The starting design was an antibody Fv set against a PPOX class F420-dependent oxidoreductase from Actinomycetes, with loops from both chains gathered around a short, arginine-rich helix and the loops and strands beside it. Every structure and every effect on binding described here came from a prediction model, so they are informed estimates rather than measurements.

Target sequence: MNLDADLRRILDGTPIAHLATVLSDGAPHSVPVWIGTEGEHVVILTGPGSQKARNIRRDPRVAISLTPPDNPFMPVIIRGTVVEWVDGDAGWAIVDRIATKYIGGPYSRTDLRVVALIEPDQQSVG

Starting Fv: VH: EVQLVESGGGLVQPGRSLRLSCAASGFTLNKYDMHWVRQAPGKGLEWVSGILAGLTSTDYADSVKGRFTISRDNAKNSLYLQMNSLRAEDTALYYCAKEPGYGGPGFLAIDYWGQGTLVTVSS VL: DIQMTQSPSSLSASVGDRVTITCRASQSISADLNWFQHKPGKAPKLLIYGASNLQSGVPSRFSGSGSGTDFTLTISSLQPEDFATYYCQQDYSSFGHTFGQGTKLEIK

Numbering runs sequentially along each chain, not by an antibody scheme. On the target helix, Arg54 formed salt bridges with heavy-chain Asp33 and Glu99 and light-chain Asp91. Target Arg57 also paired with heavy-chain Asp33, and target Arg58 with light-chain Asp32. Light-chain CDR-L1 hydrogen-bonded to the target's Ser24 and Asp25 loop, while CDR-L3 lay along target Pro48, Gly49 and Gln51. On the other flank, heavy-chain Leu55 and Thr56 in CDR-H2 met the target's Trp85 and Asp87 patch. This design was the initial reference, meaning the best so far, on which each variant was built and against which it was compared.

Heavy-chain G103R with light-chain S30E gave a large predicted loss. Gly103 in CDR-H3 had only grazed target Arg57, whereas Ser30 in CDR-L1 had hydrogen-bonded to target Ser24 and Asp25. The variant could not be placed reliably, so its contacts were unknown. Each edit put a charge near a like charge on the target, which may have hurt, but neither was tested alone.

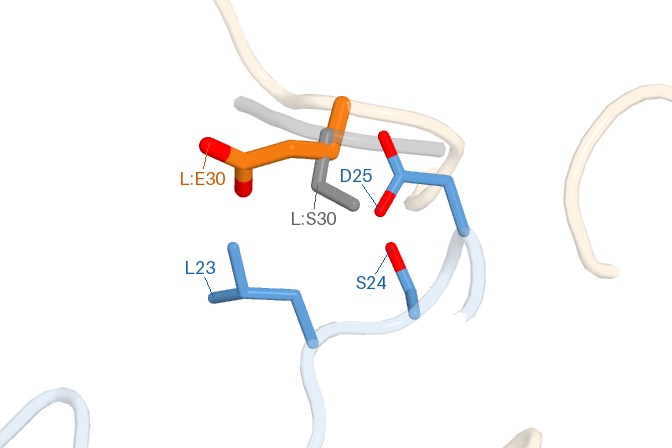
Light-chain S30E beside target Leu23, Ser24 and Asp25, with the old side chain gray, the new one orange and target residues blue, as in all the close-ups. Only one of the repeated predictions is pictured each time, with dashes for its possible hydrogen bonds; a bond that most other predictions lack is treated as absent in the text.

The variant combining heavy-chain S57D with light-chain I29T and S94Q ranked far lower. Ser57 had rested against target Pro48, Ile29 had brushed target Ser24, and Ser94 had sat loosely by target Pro48, Arg54 and Arg57. No dependable binding mode emerged. An aspartate may have been a poor neighbor for the nonpolar proline, and Ile29 typically supports CDR-L1 from within, so a disturbed loop was also possible.

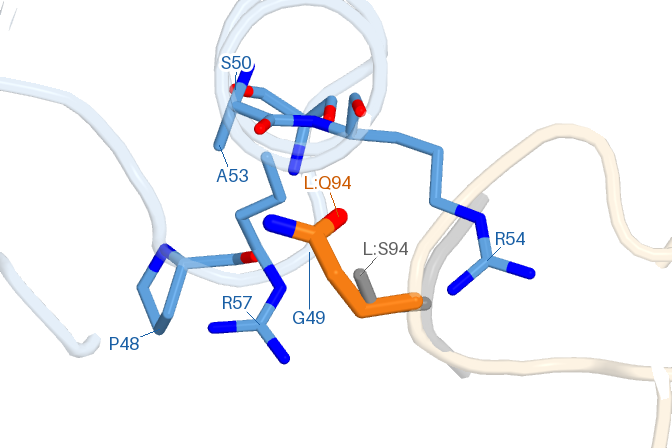
Light-chain S94Q, laid onto the reference pose, near target Pro48, Arg54 and Arg57.

With light-chain Y92F and S94D, predicted binding was much weaker. Tyr92 in CDR-L3 had lain against target Gln51 and hydrogen-bonded to it through its own backbone, both of which phenylalanine could in principle preserve. Aspartate at 94 might have seemed a natural partner for the nearby target arginines. The placement became uncertain nonetheless, and the old contacts did not explain why.

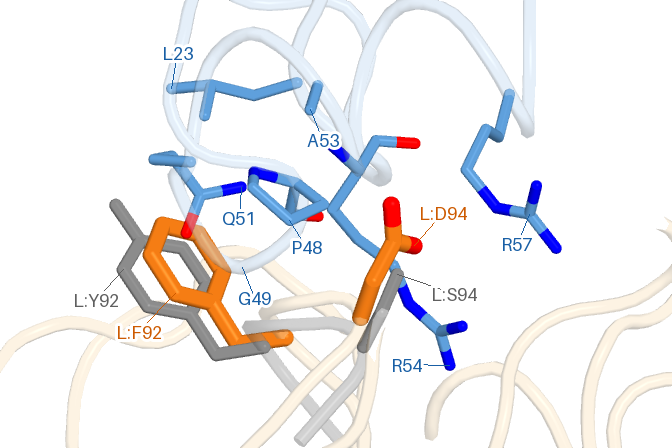
Light-chain S94D and Y92F, laid onto the reference pose, with target Pro48, Gln51, Arg54 and Arg57.

Light-chain S30D, Y92F and S94K together also produced a large predicted loss, again with no trustworthy geometry. The serine that had bonded to target Asp25 became an acid itself, and the serine near target Arg54 and Arg57 became a base. Repulsion at either site was plausible, though inseparable from the effect of removing the tyrosine hydroxyl.

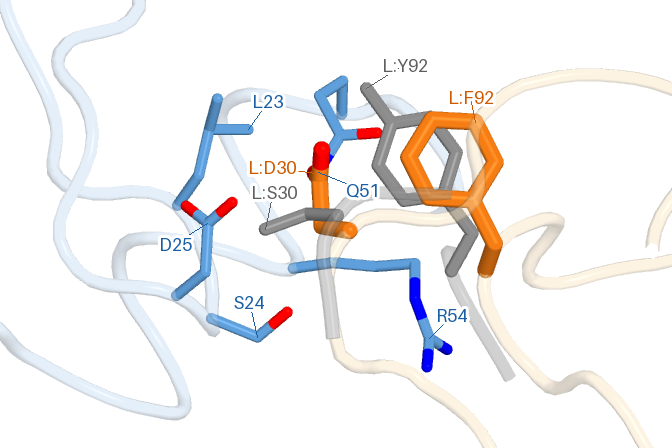
Light-chain S30D and Y92F with target Ser24, Asp25 and Gln51.

Heavy-chain L52G and E99V, made with light-chain H97R, ranked far below the reference. Glu99 in CDR-H3 had formed a salt bridge with target Arg54, which valine cannot do. His97 had been at the fringe of that same arginine, and Leu52 had lightly contacted target Pro48 and Arg57. The model settled on no clear arrangement. Removing an acid and adding a base around Arg54 probably made its surroundings less welcoming.

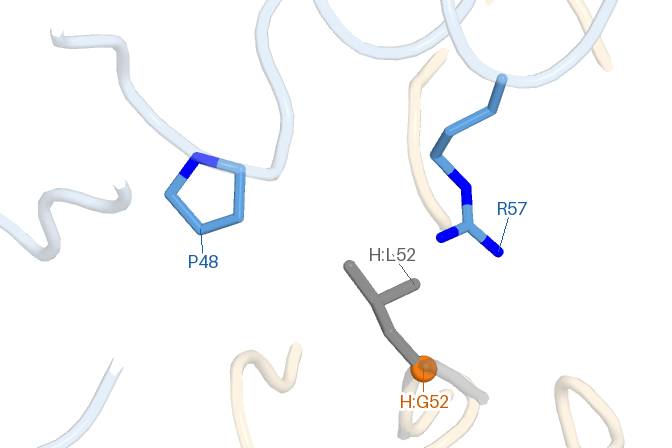
Heavy-chain L52G, laid onto the reference pose, near target Pro48 and Arg57.

Predicted binding was far weaker for heavy-chain P105D with light-chain S93D and S94D. Asp105, replacing a proline with no steady target contact, only skimmed target Arg58. Position 93 exchanged its hydrogen bond to the target Gly49 backbone for a glancing contact with Arg54, and Asp94 leaned on Gly49. The whole Fv shifted: light-chain Ser30 pressed closer to target Asp25, but heavy-chain Thr56 lost its bonds to target Asp87 and heavy-chain Ser57 left target Pro48. None of the added acids formed a salt bridge, so proximity to arginines was apparently not enough.

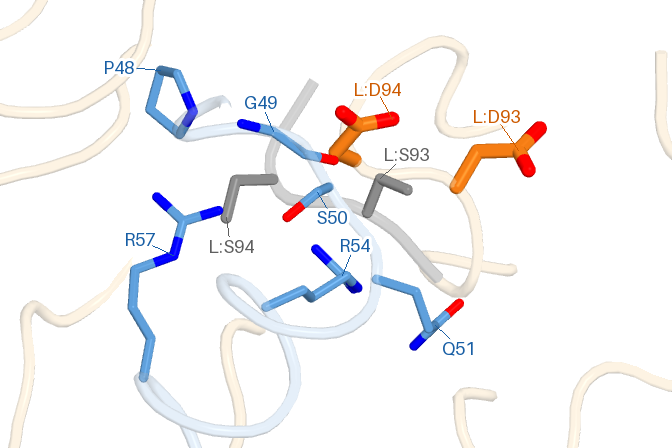
Light-chain S94D and S93D beside target Gly49, Gln51, Arg54 and Arg57.

Heavy-chain Y102K gave a predicted gain and became the new reference. Tyr102 in CDR-H3 had only brushed target Arg57, and the lysine made no lasting contact with the target. The contacts therefore did not account for the gain, although an indirect effect on the loop's conformation was conceivable.

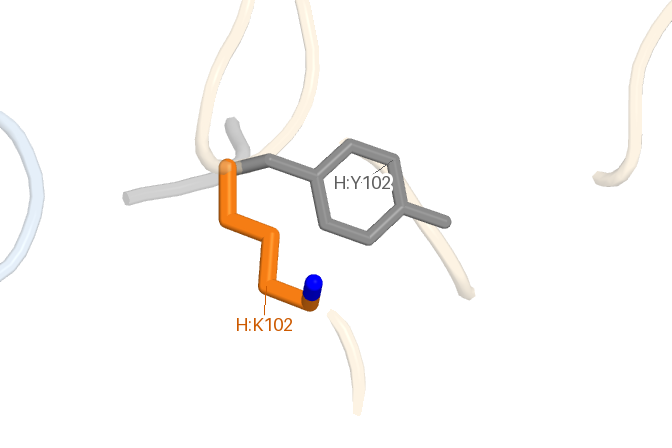
Heavy-chain Y102K, with no target residue close enough to be drawn.

Light-chain A31K with D91E ranked lower. Lys31 kept alanine's backbone hydrogen bond to target Ser24 and its fit against Ser24 and Asp25, but made no salt bridge with the aspartate. Glu91 retained the salt bridge and backbone bond to target Arg54. Elsewhere, light-chain Ser94 settled against target Gly49, while light-chain Ser67 lost its bond to target Asp25 and Ser93 its bond to the Gly49 backbone. The longer side chains may have nudged the light chain out of place.

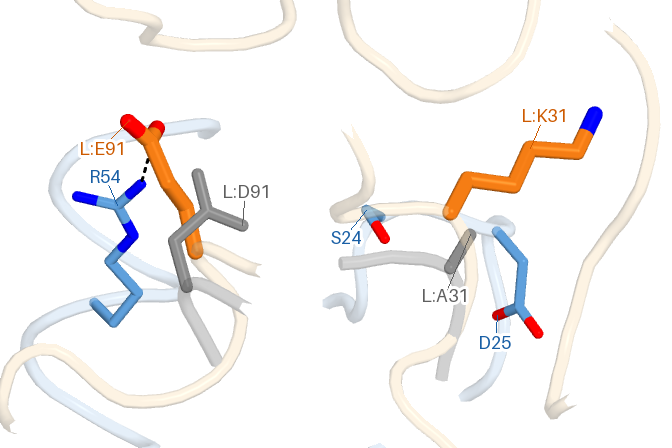
Light-chain A31K and D91E with target Ser24, Asp25 and Arg54.

A large predicted loss followed from heavy-chain T56W with light-chain A31I and S94N. Trp56 lay against target Asp87 and kept the backbone bond, but lost threonine's side-chain hydrogen bond. Ile31 still touched target Ser24 and Asp25, yet its backbone bond to Ser24 disappeared, as did the bonds from neighboring light-chain Ser30. Asn94 did add hydrogen bonds to target Arg54 and the Pro48 backbone. Presumably the damage on both flanks outweighed them.

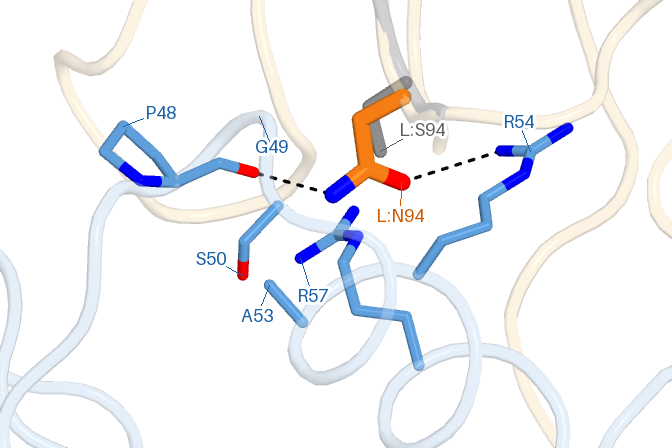
Light-chain S94N among target Pro48, Gly49, Arg54 and Arg57.

Light-chain A31E alone made predicted binding weaker. The glutamate kept alanine's contacts with target Ser24 and Asp25, but light-chain Ser67 and Ser93 again lost their bonds to target Asp25 and Gly49. Repulsion from Asp25 could have contributed. However, variants with basic, hydrophobic and acidic replacements had all ranked lower, which suggested limited room as the common cause, although only this one isolated the position.

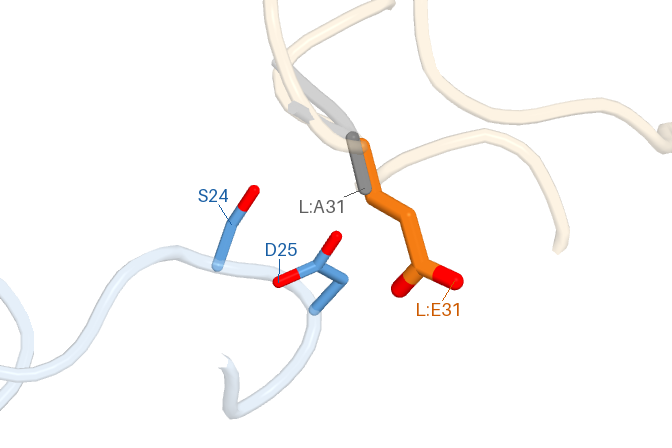
Light-chain A31E against target Ser24 and Asp25.

Heavy-chain L55I with light-chain S30G and F95P ranked much lower. Leu55 had nestled against target Trp85 and Asp87, Ser30 had bonded to target Ser24 and Asp25, and Phe95 had covered target Pro48 and Gly49. The variant's position was too uncertain to read. Glycine removed a hydroxyl, proline replaced an aromatic ring and constrained the backbone, and isoleucine moved a branch point, so several parts of the interface may have suffered at once.

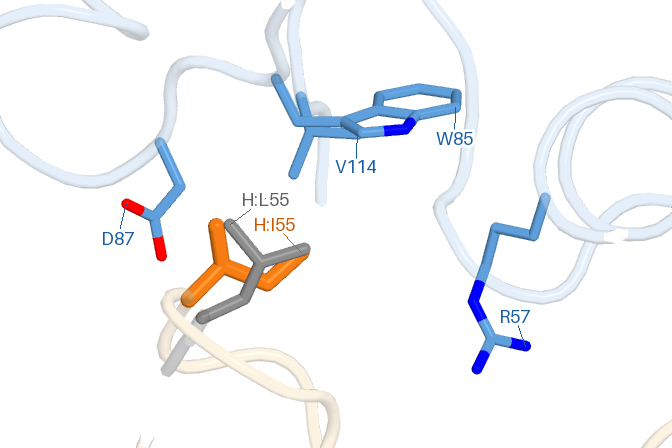
Heavy-chain L55I near target Trp85, Asp87 and Val114.

Light-chain S30H, S94N and H97Y brought a predicted gain, and all were carried forward in the new reference. His30 gave up serine's bonds to target Ser24 and the Asp25 backbone, but still bonded to the Asp25 side chain and laid its ring against Leu23 and Asp25. Asn94 again bonded to the target Pro48 backbone and Arg54, and nestled against that arginine. An amide suits such a spot because it can donate to a carbonyl while accepting from a guanidinium group. Tyr97, like the histidine, only grazed target Arg54. Heavy-chain Ser57 gained a bond to target Asp87 and heavy-chain Gly101 a backbone bond to target Arg57, while light-chain Ser93 lost its bond to target Gly49. No single edit could be credited.

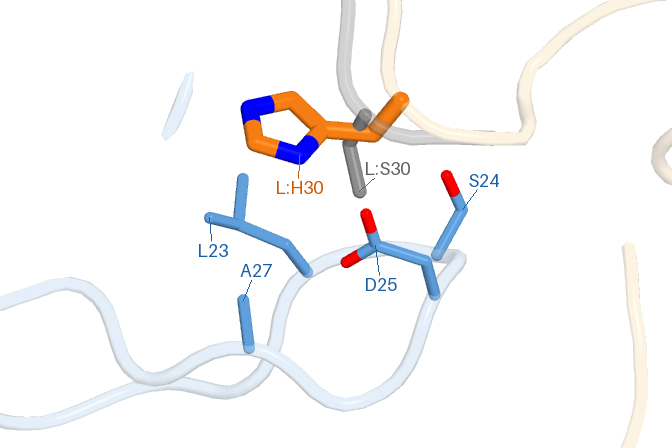
Light-chain S30H beside target Leu23, Ser24 and Asp25.

Light-chain Y92F on its own left the ranking essentially unchanged. In this reference Tyr92 also had a side-chain hydrogen bond to target Gln51. Phenylalanine lost that but kept the backbone bond and close fit, while heavy-chain Ser57 lost its bonds to target Asp87. The hydroxyl thus seemed dispensable here, hinting that the partner edits had mattered more in the earlier Y92F variants.

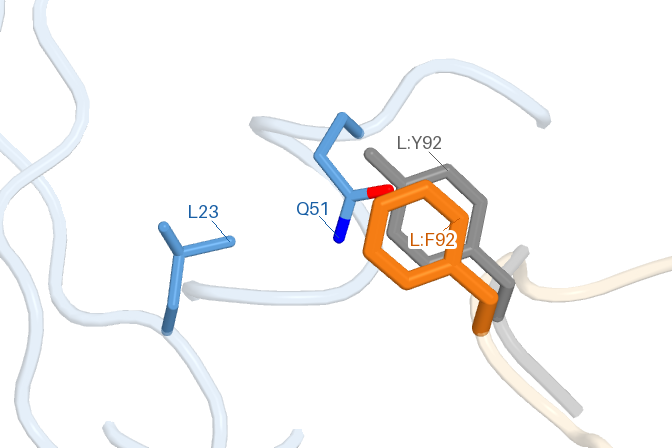
Light-chain Y92F with target Leu23 and Gln51.

Heavy-chain F107W made no appreciable difference to predicted binding, and the reference stayed. Phe107 in CDR-H3 had rested on target Ser24, and the larger indole reached Arg58 as well. Heavy-chain Ser57 lost a bond to target Asp87. There appeared to be room for the bigger ring, but no net benefit from it.

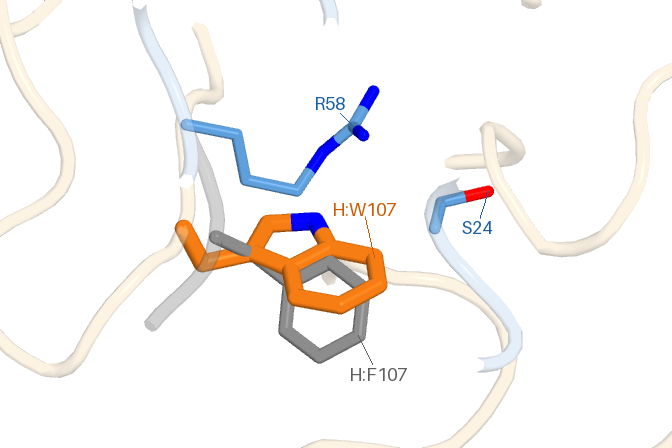
Heavy-chain F107W next to target Ser24 and Arg58.

Light-chain Y92L with S93Q ranked higher and became the reference. Leu92 preserved the backbone bond and packing with target Gln51, without tyrosine's side-chain bond. Gln93 remained loosely associated with target Gly49, Gln51 and Arg54, and now skimmed Ser50 too. Heavy-chain Ser57 lost its bonds to target Asp87, and light-chain Asp91 fitted less closely against target Arg54. These contacts offered no clear reason for the gain, but they did indicate that position 92 need not be aromatic.

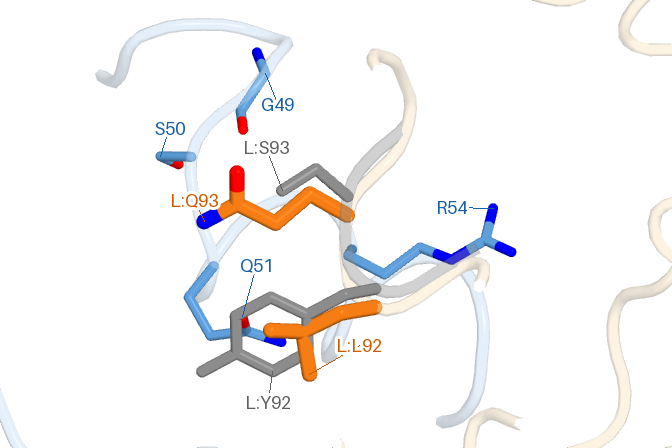
Light-chain Y92L and S93Q along target Gly49, Ser50, Gln51 and Arg54.

Heavy-chain T58G with light-chain L92W and F95N led to a large predicted loss. Thr58 had been in marginal contact with target Leu112, while Leu92 and Phe95 had sat against target Gln51 and Gly49, respectively. No reliable complex was obtained. Tryptophan may have been too bulky at 92, asparagine may have covered the target loop poorly, or glycine may have loosened CDR-H2.

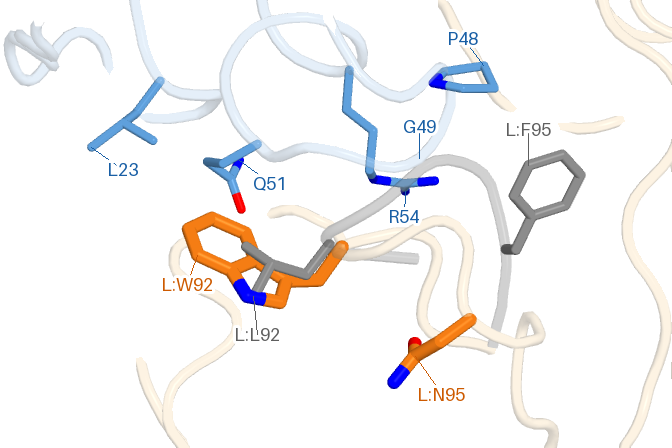
Light-chain L92W and F95N near target Pro48, Gly49 and Gln51.

For heavy-chain G106L with light-chain H30G and N94T, predicted binding was much weaker, and the docking was again unresolved. Gly106 had just reached target Arg58, and a leucine could have crowded CDR-H3. Glycine at 30 removed the ring that engaged target Leu23 and Asp25, and the shorter threonine probably could not link target Pro48 and Arg54 as asparagine had.

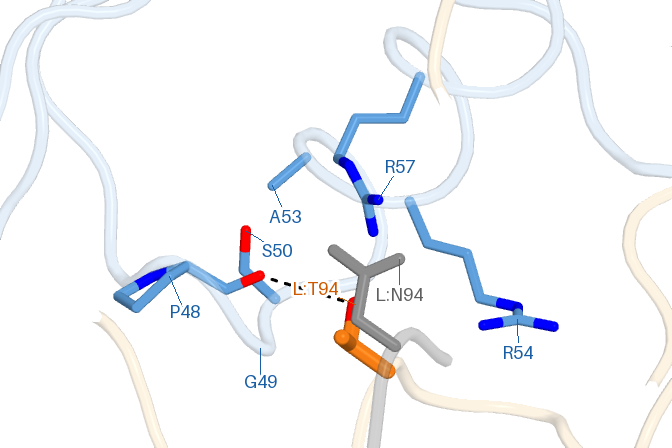
Light-chain N94T with target Pro48, Arg54 and Arg57.

The best design overall carried heavy-chain Y102K and light-chain S30H, Y92L, S93Q, S94N and H97Y. It ranked far above the start and had a confidently predicted interface, in which light-chain Tyr97 now hydrogen-bonded to target Arg54.

Final Fv: VH: EVQLVESGGGLVQPGRSLRLSCAASGFTLNKYDMHWVRQAPGKGLEWVSGILAGLTSTDYADSVKGRFTISRDNAKNSLYLQMNSLRAEDTALYYCAKEPGKGGPGFLAIDYWGQGTLVTVSS VL: DIQMTQSPSSLSASVGDRVTITCRASQSIHADLNWFQHKPGKAPKLLIYGASNLQSGVPSRFSGSGSGTDFTLTISSLQPEDFATYYCQQDLQNFGYTFGQGTKLEIK

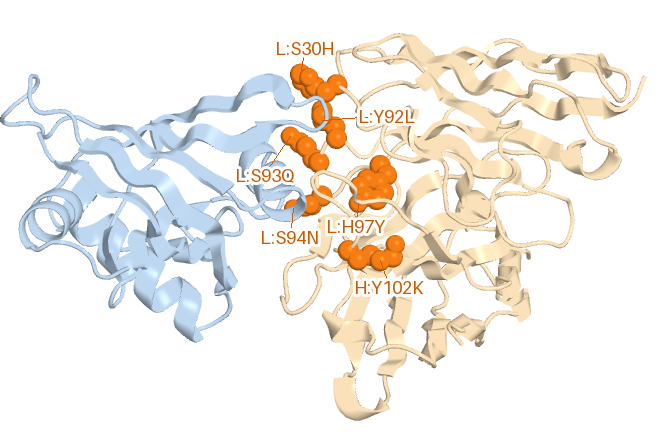
The final complex, with the target pale blue, the binder pale orange and side chains that differ from the start as orange spheres.

For this target, the predictions favored well-placed acids around the helix: heavy-chain Glu99 and light-chain Asp91 for target Arg54, heavy-chain Asp33 for Arg57, and light-chain Asp32 for Arg58. Heavy-chain Leu52 and Leu108 supplied nonpolar contact with the arginines, and neutral hydrogen-bonding groups at light-chain 94 and 97 completed the setting for Arg54. At the target's Leu23 to Asp25 loop, they favored a hydrogen-bond donor such as histidine at light-chain 30 and a small alanine at 31. Along target Pro48 to Gln51, the preferred arrangement was a moderately sized hydrophobic residue at light-chain 92, glutamine at 93 and phenylalanine at 95. At target Trp85 and Asp87, it was heavy-chain Leu55 beside the hydroxyl of Thr56. Heavy-chain 102 did better as lysine than tyrosine, for no evident reason.

The predictions argued against enlarging light-chain 31. More tentatively, since these edits came in combinations, they disfavored acids or glycine at light-chain 30, charges at light-chain 94, replacing light-chain Phe95 or heavy-chain Thr56, and removing an acid or adding a base near the target's arginines.